The target is a phosphoribosyltransferase from Alphaproteobacteria.

Target sequence: MDSPVSRFVDRADAGRQLATHLTALGLDNPIVYALPRGGVPVASEIARALMAPLDLIMVRKIGAPGAPELALGAVVDGAAPQTVINEGVREATGAGQDYLERARAQEVIELERRRSVYLGDREPRDPAGHTAILVDDGLATGATMKAAILAMRQRNAKSICVAVPVAPRQTIVTMEGLADHVVCLHPTDRFAGVGAHYDDFHQLTDEETVGLLREIWSETTDVSAATSPVRRQVIIPPMGLIGDLCVPPNPRGLSCSPMAAAPAGSVRAT

Starting nanobody, numbered sequentially along the chain: DVQLVESGGGLVQPGGSLRLSCAASESIFSYSFMAWYRQGPGEQRELVAVITVGGGTGYADSVKGRFTISRDNAKNMVYLLMSNLRPEDTAVYYCNRIRRGPWGQGTQVTVSS

Co-folded model of the target and the binder:
């Protein structure tokens, strides 16, 4: 079963490996958005390495009638909940408007419950003008990641980057059609579920998740303006990268534009 | 900013009923969601019921089957019919557009024998 499959030690290990690739991209003004719960340990390592803010993007799938595992759409958290619909699934299943309205209402209840647990009074960060880096511990169908991408487009993110350790190759091809950048360490033709690619893939608890978020957010509140020019250190070529020994080369004002962006509203969202 | 004014709270015995009202200062037809929240002493605000523009309703498990949210767009009103009230339903109840705009003063519901 696992003989040809690369395995990460845990989600944090995967996040550190992803961070190396993301640093090389030089993404402009990044904000890291974790899809909880599994995305949080991965995204925390990325946010640390990029010295970027960490936030959440919470997605609740709407299952099709009679086939709840089939994603009809999703509700995505934010300043106001957004709904995105997979029109192909809607046509194939014949989902009616009454069903959709009930499902939307119920998923908003669950979104608000999760928001209270993880965010409390914390306001979500506005992605406008920023590169939104969307992070999960892996993708299977990519339904929740698709919903997150479409929501970030509607919120005027300047650029969207998907970063996941593992996914089916076909799912990555789909993501490449939707996002401006896609980083996946192990796009695989032998997908046996996300957990099969981890030595430790225990079910994350709410307490564990909250603990990680509080830790990273206390670290970022200690960061003043983006630069500290009076503390510049000598950098010896080739570059040595150690916390107190290097000045980050990440000046403000740099941006990454989407390559060929689809028009806003090309997705059937309400 | 739309202003939302809650009313209809009061003191009621366990098993009793109350109907809360939320008056909007302008049309609520365009709002995707209208909602009722509650906050007990020392607790965080909890979403208890939501109604969509299309009339779909959702409820927290703690109130499902006992509370009914409704809206009257012609009167710019949202209602919460609370039945079979329990002491744990004691809270200040707030109407809101799912965390949009400032919170009103709320209306106190007290369930006590």
């Amino acid at each position: 079963m696992d003989s040809p499959v690369s395995r990460f030690v845990d989600r944090a290990d995967a996040g550190r490996q992803l961070a190396t690739h993301l640093t090389a991209l030089g993404l402009d003004n990044p904000i890291v958005y974790a899809l909880p719960r599994g995305g949080v340990p991965v995204a925390s390592e990325i946010a640390r390495a990029l010295m970027a803010p960490l936030d959440l993007i919470m997605v609740r799938k709407i299952g099709a009638p009679g086939a709840p595992e089939l994603a009809l759409g999703a509700v995505v958290d934010g300043a106001a909940p957004q709904t995105v619909i997979n029109e192909g699934v809607r046509e194939a299943t014949g989902a009616g408007q009454d069903y959709l309205e009930r499902a939307r209402a119920q998923e908003v209840i669950e979104l608000e419950r999760r928001r209270s647990v993880y965010l409390g009074d914390r306001e979500p960060r506005d992605p406008a003008g920023h590169t939104a880096i969307l992070v999960d511990d892996g993708l299977a169908t990519g339904a929740t990641m698709k919903a997150a991408i479409l929501a970030m487009r509607q919120r005027n993110a300047k650029s969207i980057c998907v970063a996941v350790p593992v996914a089916p190759r076909q799912t990555i091809v789909t993501m490449e059609g939707l996002a401006d950048h896609v980083v996946c360490l192990h796009p695989t033709d032998r997908f046996a579920g996300v957990g099969a690619h981890y030595d430790d893939f225990h079910q994350l608890t709410d307490e564990e998740t909250v603990g990680l978020l509080r830790e990273i957010w206390s670290e970022t509140t200690d960061v003043s303006a983006a630069t500290s020019p009076v503390r510049r250190q000598v950098i010896i070529p080739p570059m040595g990268l150690i916390g107190d020994l290097c000045v980050p080369p990440n000046p403000r004002g740099l941006s990454c534009s989407p390559m060929a962006a689809a028009p806003a509203g090309s997705v059937r969202a309400t | 900013d739309v202003q939302l004014v809650e009313s209809g709270g009061g003191l009621v015995q366990p098993g009793g009923s109350l109907r809360l009202s939320c008056a909007a200062s302008e049309s609520i037809f365009s709002y995707s969601f209208m909602a009722w929240y509650r906050q007990g002493p020392g607790e965080q605000r909890e979403l208890v019921a939501v109604i969509t523009v299309g009339g779909g309703t959702g409820y927290a498990d703690s109130v499902k089957g006992r509370f009914t949210i409704s809206r009257d767009n012609a009167k710019n009103m949202v209602y919460l019919l609370m039945s079979n009230l329990r002491p744990e339903d004691t809270a200040v109840y707030y109407c809101n557009r799912i965390r949009r705009g400032p919170w009103g003063q709320g209306t106190q519901v007290t369930v006590s024998s």

Every structure here is predicted, and every binding outcome is computed from those structures rather than measured.

## Mutant 1: Y59L and R99E

Together, Y59L and R99E greatly weaken predicted affinity relative to the starting design. In that design, the binder's Tyr59 in CDR2 makes a backbone hydrogen bond with the target's Gln106, while Arg99 in CDR3 rests against the target's Arg115 despite their shared charge. Glutamate might seem a better partner for Arg115, but the target's acidic Glu112 is also nearby and could repel it. The mutant cannot be placed reliably on the target, so the loss cannot be assigned to either substitution.

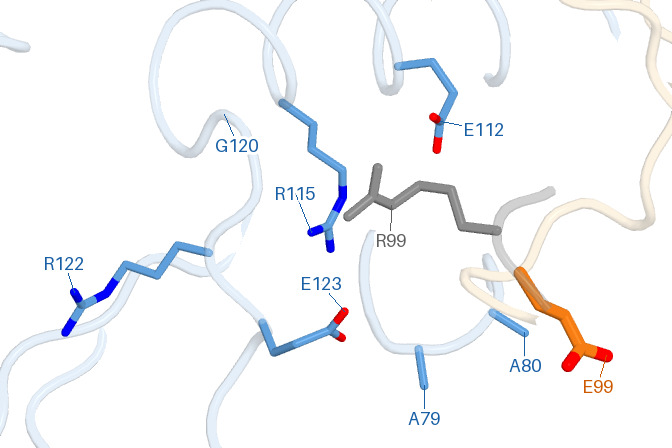
R99E in the mutant laid onto the earlier pose, with the old side chain gray, the new one orange and target residues, including Glu112 and Arg115, blue. These views use one predicted model apiece and draw its polar contacts as dashes; the text follows the consensus of the predictions, so the two can differ.

## Mutant 2: G54S

Computed against the current lead, still the starting design, G54S is negative for binding. The binder's Gly54 in CDR2 only grazes the target's Glu101, whereas serine sits against it. Elsewhere, the binder's Arg99 gains a hydrogen bond to the backbone of the target's Gly78, but Phe33 loses its contact with the target's Pro81. That lost nonpolar contact, or glycine's lost flexibility, may outweigh the gains.

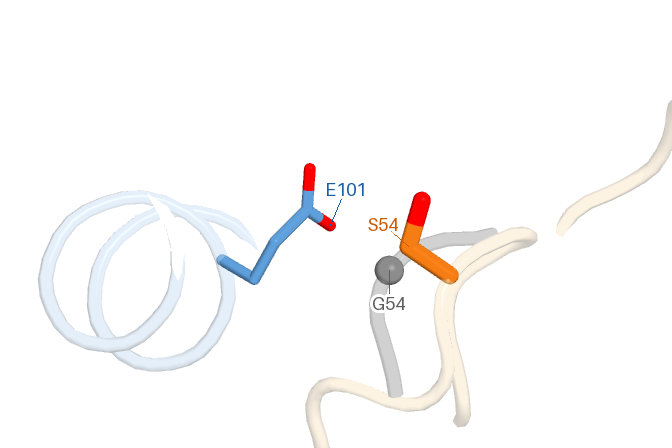
G54S beside the target's Glu101.

## Mutant 3: V50W and G56H

The model suggests that V50W with G56H severely hinders recognition of the target. Both positions are in CDR2, facing a target helix: the binder's Val50 fits against Ala105 and Ile109, and Gly56 skims Glu101, Arg102 and Ala105. No dependable pose emerges for the mutant. Adding rings where the binder already lies close to the helix plausibly crowds it, though either substitution could be responsible.

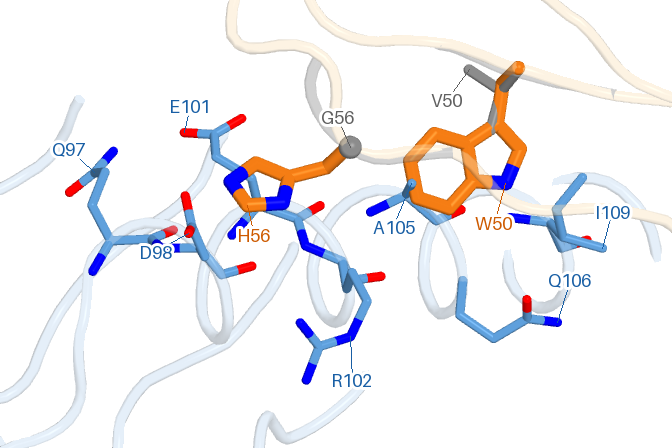
V50W and G56H in the mutant laid onto the earlier pose, with target residues including Glu101, Arg102, Ala105 and Ile109.

## Mutant 4: F33D

For F33D, the predicted verdict is stabilizing for binding. The binder's Phe33 in CDR1 makes nonpolar contacts with the target's Pro81 and Val108; aspartate trades these for a salt bridge with the target's Arg104. The pose shifts, bringing the binder's Thr52 against Arg104 and letting Arg99 hydrogen bond to the backbone of the target's Gly78. Engaging Arg104 probably contributes to the gain, although the repositioning may matter too. This mutant becomes the current lead.

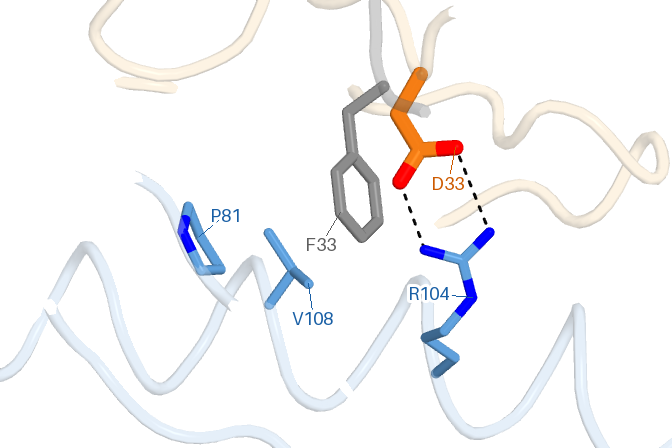
F33D with the target's Pro81, Arg104 and Val108.

## Mutant 5: V50Y and G58N

Combining V50Y and G58N sharply lowers predicted affinity. In the current lead, the binder's Val50 contacts the target's Ile109, and Gly58, also in CDR2, lightly brushes the target's Ala105, Gln106 and Ile109. The prediction finds no convincing placement for the mutant. As with mutant 3, an aromatic residue at position 50 accompanies the replacement of a glycine, so crowding is a reasonable inference, but its source is unresolved.

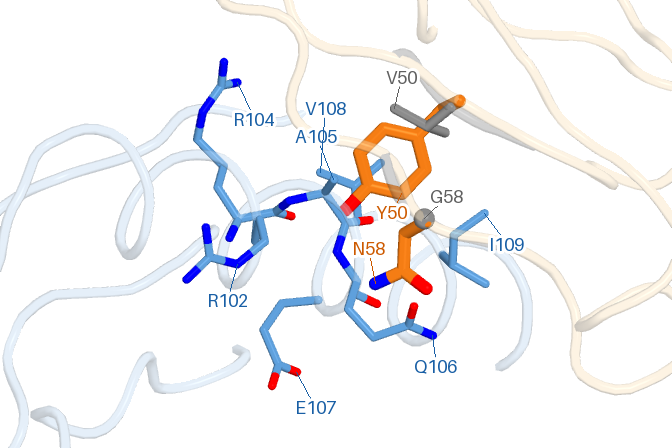
V50Y and G58N in the mutant laid onto the earlier pose, with target residues including Ala105, Gln106 and Ile109.

## Mutant 6: S32E and T57A

Against the current lead, S32E with T57A is computed to be positive for binding. Binder position 32 in CDR1 has no persistent target contact as either serine or glutamate. Position 57 in CDR2 stays at the fringe of the target's Arg102 and Ala105, and the framework's Gln44 loses its hydrogen bond to the target's Ser116. These contacts do not explain the improvement, and neither substitution can be credited alone. Both are carried forward alongside F33D.

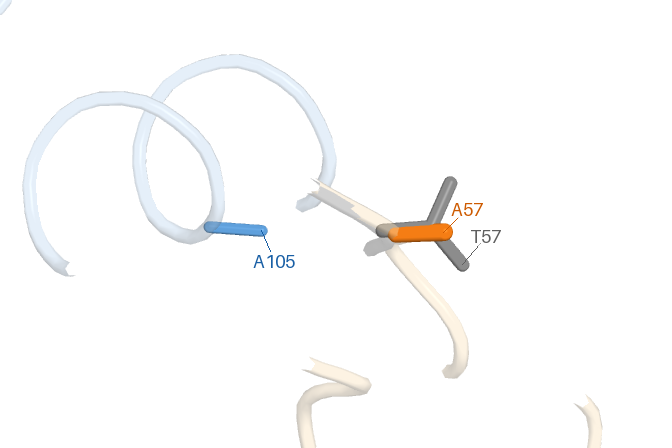
T57A near the target's Ala105, with the old binder laid onto the new pose.

## Mutant 7: G101R

In the model, G101R has little effect on recognition of the target. Neither glycine nor arginine at this CDR3 position holds a consistent target contact, so the added charge has no lasting partner. The pose moves and the binder's Arg99 loses contact with the target's Ala80, at no evident cost. The current lead keeps its glycine.

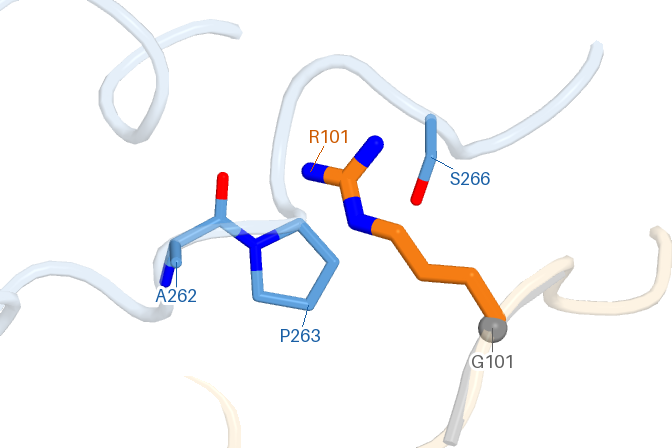
G101R with the target's Ala262, Pro263 and Ser266, the old binder laid onto the new pose.

## Mutant 8: Y59P and R99K

The computed verdict on Y59P with R99K is strongly destabilizing for binding. In the current lead, the binder's Arg99 forms salt bridges with the target's Asp77 and Glu112, hydrogen bonds to the Gly78 backbone, and lies against Ala80, Pro81 and Arg115. Lysine keeps the charge but lacks the broad guanidinium group that can serve several partners at once. Proline, with its constrained backbone and no amide hydrogen, could disrupt the bond between the binder's position 59 and the target's Gln106. The mutant has no trustworthy pose, leaving both explanations open.

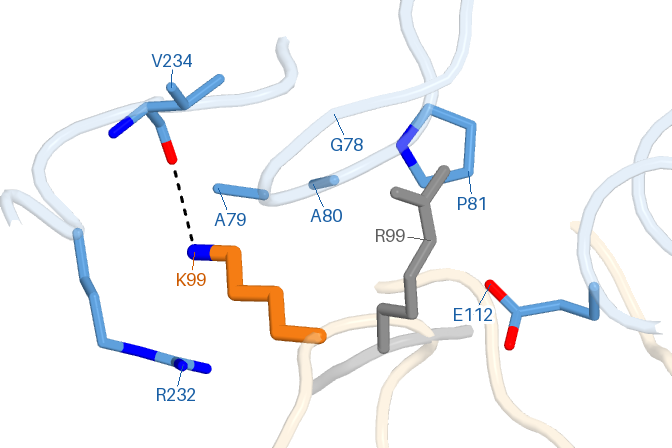
R99K with target residues including Gly78, Ala80, Pro81 and Glu112.

## Mutant 9: G56F and R99I

Pairing G56F with R99I reduces predicted affinity by a large margin. The binder's Phe56 settles against the target's Asp98, Glu101 and Arg102, but Ile99 loses arginine's salt bridges and hydrogen bond, retaining only glancing contact with the target's Ala79 and Ala80.

As the pose shifts, the binder's Thr52 moves its packing from the target's Arg104 to Glu101, and Gly54 gains a backbone hydrogen bond with Glu101. The binder's Arg100 also approaches the like-charged target Arg115. Losing the polar network at position 99 is a likely cause, though Phe56 may share the blame.

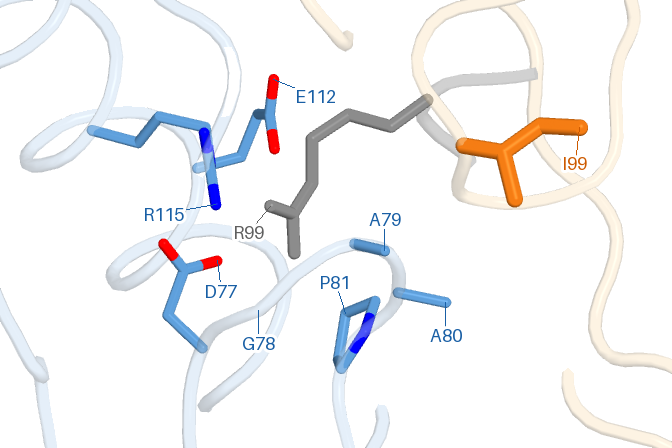
R99I with target residues including Asp77, Ala79, Ala80, Glu112 and Arg115.

## Mutant 10: F29S and D33W

Computed against the current lead, F29S with D33W improves binding. Binder position 29 in CDR1 makes no stable target contact before or after. Trp33 gives up aspartate's salt bridge, but spreads over the target's Pro81, Arg104 and Val108 and hydrogen bonds to the Pro81 backbone. An indole suits this spot, offering both a broad nonpolar face and a hydrogen bond donor.

In the shifted pose, the binder's Glu32, introduced in mutant 6, takes over the salt bridge with the target's Arg104, while Arg99 loses contact with the target's Ala80. Having both the packing and the charge pair probably helps, although a contribution from F29S cannot be excluded. Both substitutions join the current lead.

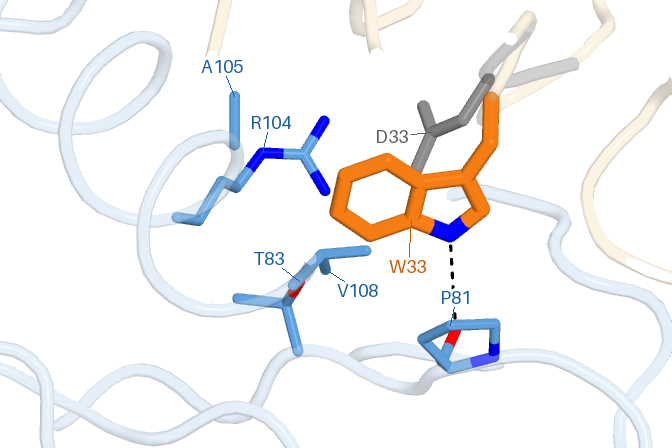
D33W with target residues including Pro81, Arg104 and Val108, the old binder laid onto the new pose.

## Mutant 11: G56R and Y59L

The model suggests that G56R with Y59L hinders recognition. The binder's Arg56 reaches across the target's Asp98, Glu101 and Arg102, forming a salt bridge with Asp98 but approaching the positive charge of Arg102. Leu59 preserves the backbone hydrogen bond to the target's Gln106. The binder's Trp33 gains contact with the target's Ala105, while Thr52 loses contact with Arg104. Repulsion may offset the new salt bridge, and the loss of the ring at position 59 could also count.

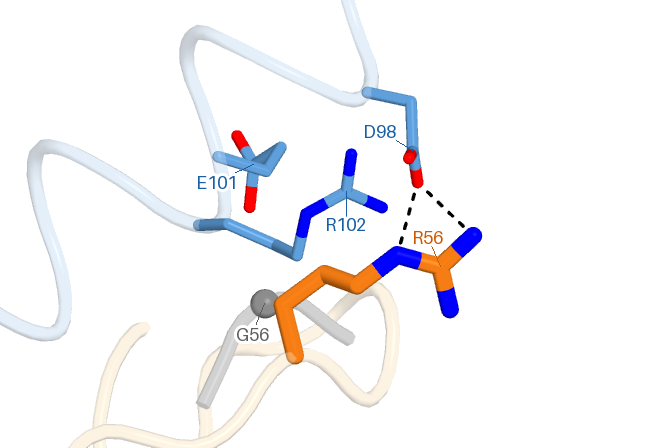
G56R with the target's Asp98, Glu101 and Arg102.

## Mutant 12: I98Q

I98Q is predicted to be strongly destabilizing for binding. The binder's Ile98 in CDR3 nestles against the target's Pro81 and Glu112. Glutamine keeps the Pro81 contact and replaces packing against Glu112 with a hydrogen bond. The position therefore seems to need a branched, nonpolar side chain: a partly buried amide pays a price for shedding water, which the new bond may not repay.

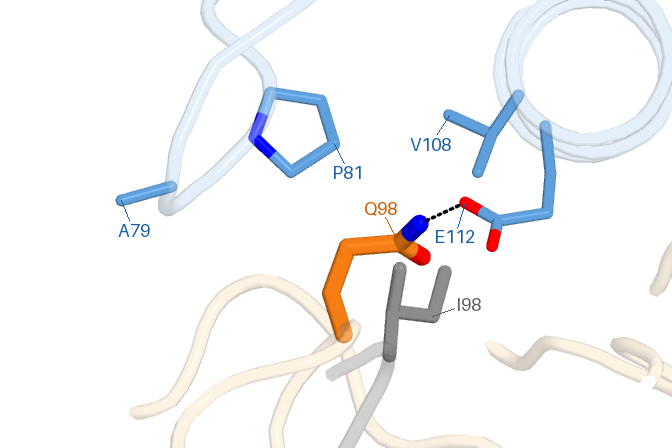
I98Q with the target's Ala79, Pro81, Val108 and Glu112.

## Mutant 13: Y59H

Y59H leaves predicted affinity essentially as it is. The pose shifts, but the binder's His59 keeps the backbone hydrogen bond to the target's Gln106, as leucine did. That bond evidently does not require tyrosine, and histidine appears to be an adequate replacement. The current lead retains Tyr59.

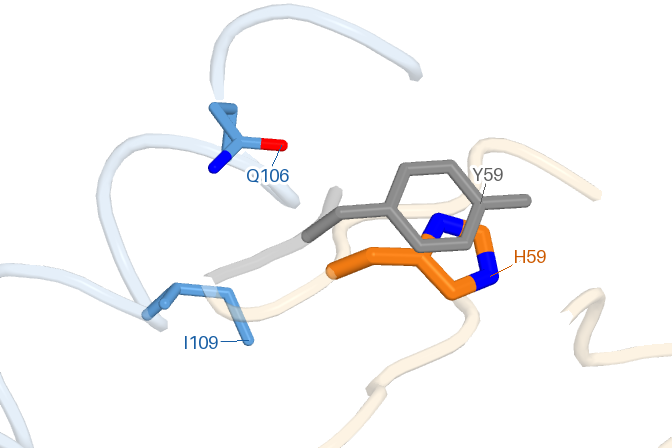
Y59H with the target's Gln106 and Ile109.

## Mutant 14: G56S and G58T

Relative to the current lead, G56S with G58T is computed to be strongly negative for binding. The binder's Ser56 remains marginal to the target's Glu101 and Arg102, while Thr58 presses on Ala105, Gln106 and Ile109, which glycine only skimmed.

The pose shifts, and the binder gains contacts from Trp33 to the target's Ala105 and from Ile98 to Val108, plus a hydrogen bond from framework Tyr37 to Glu112. However, Trp33 loses both its packing and its hydrogen bond with the target's Pro81, and Val50 leaves the target's Ala105. Even modest bulk at these glycines may lever the binder away from more valuable contacts.

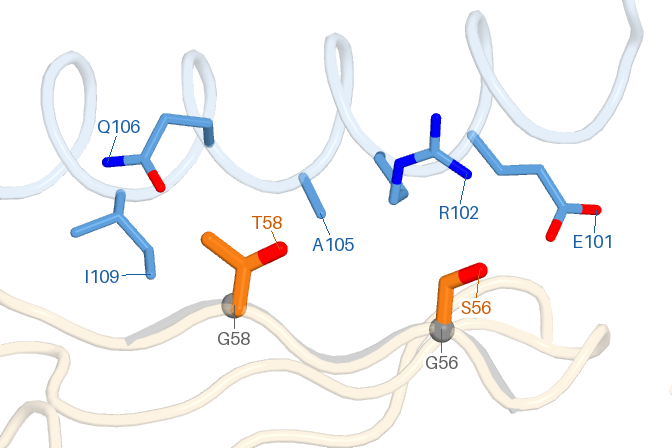
G56S and G58T with the target's Glu101, Arg102, Ala105, Gln106 and Ile109, the old binder laid onto the new pose.

## The final design and what the target favors

The best design is mutant 10, which differs from the start by F29S, S32E, F33W and T57A. It is predicted to bind far better than the starting nanobody, with a confidently modelled interface.

Final sequence: DVQLVESGGGLVQPGGSLRLSCAASESISSYEWMAWYRQGPGEQRELVAVITVGGGAGYADSVKGRFTISRDNAKNMVYLLMSNLRPEDTAVYYCNRIRRGPWGQGTQVTVSS

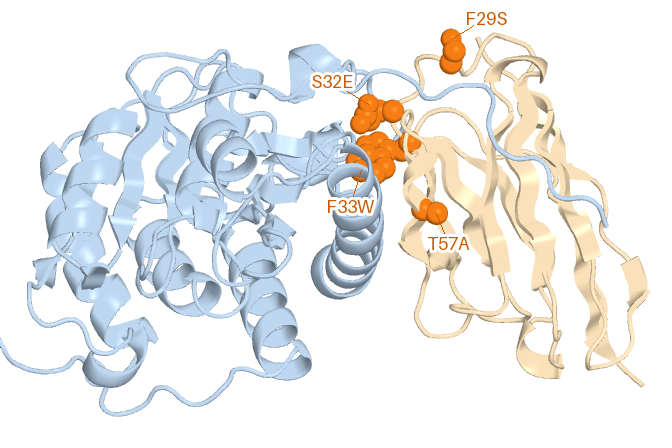
The final complex, with the target pale blue, the binder pale orange and side chains that differ from the start shown as orange spheres.

The predictions favor a binder that covers the target helix from Glu101 to Arg115 and the neighboring loop from Asp77 to Pro81. They favor tryptophan at binder position 33, spanning the target's Pro81, Arg104 and Val108, with an acidic residue at 32 to pair with Arg104. In CDR3, they favor nonpolar isoleucine at 98 against the target's Pro81 and Glu112. Arginine at 99 links the target's Asp77 and Glu112 with the backbone of Gly78 and Ala79, and appears worth keeping despite its proximity to Arg115.

Along the helix, the favored design places the binder's Leu47 against Ile109 and Glu112, compact Val50 against Ala105 and Ile109, and Thr52 within hydrogen bonding reach of Glu101. Binder position 59 supplies a backbone bond to the target's Gln106, with tyrosine or histidine serving about equally.

The predictions argue against glutamine at binder position 98 and serine at 54. They also discourage aromatic residues at 50, replacing Arg99, and adding side chains at Gly56 or Gly58, though that evidence comes only from paired substitutions. Throughout, a new contact is no guarantee of better predicted binding, especially when it displaces an existing one.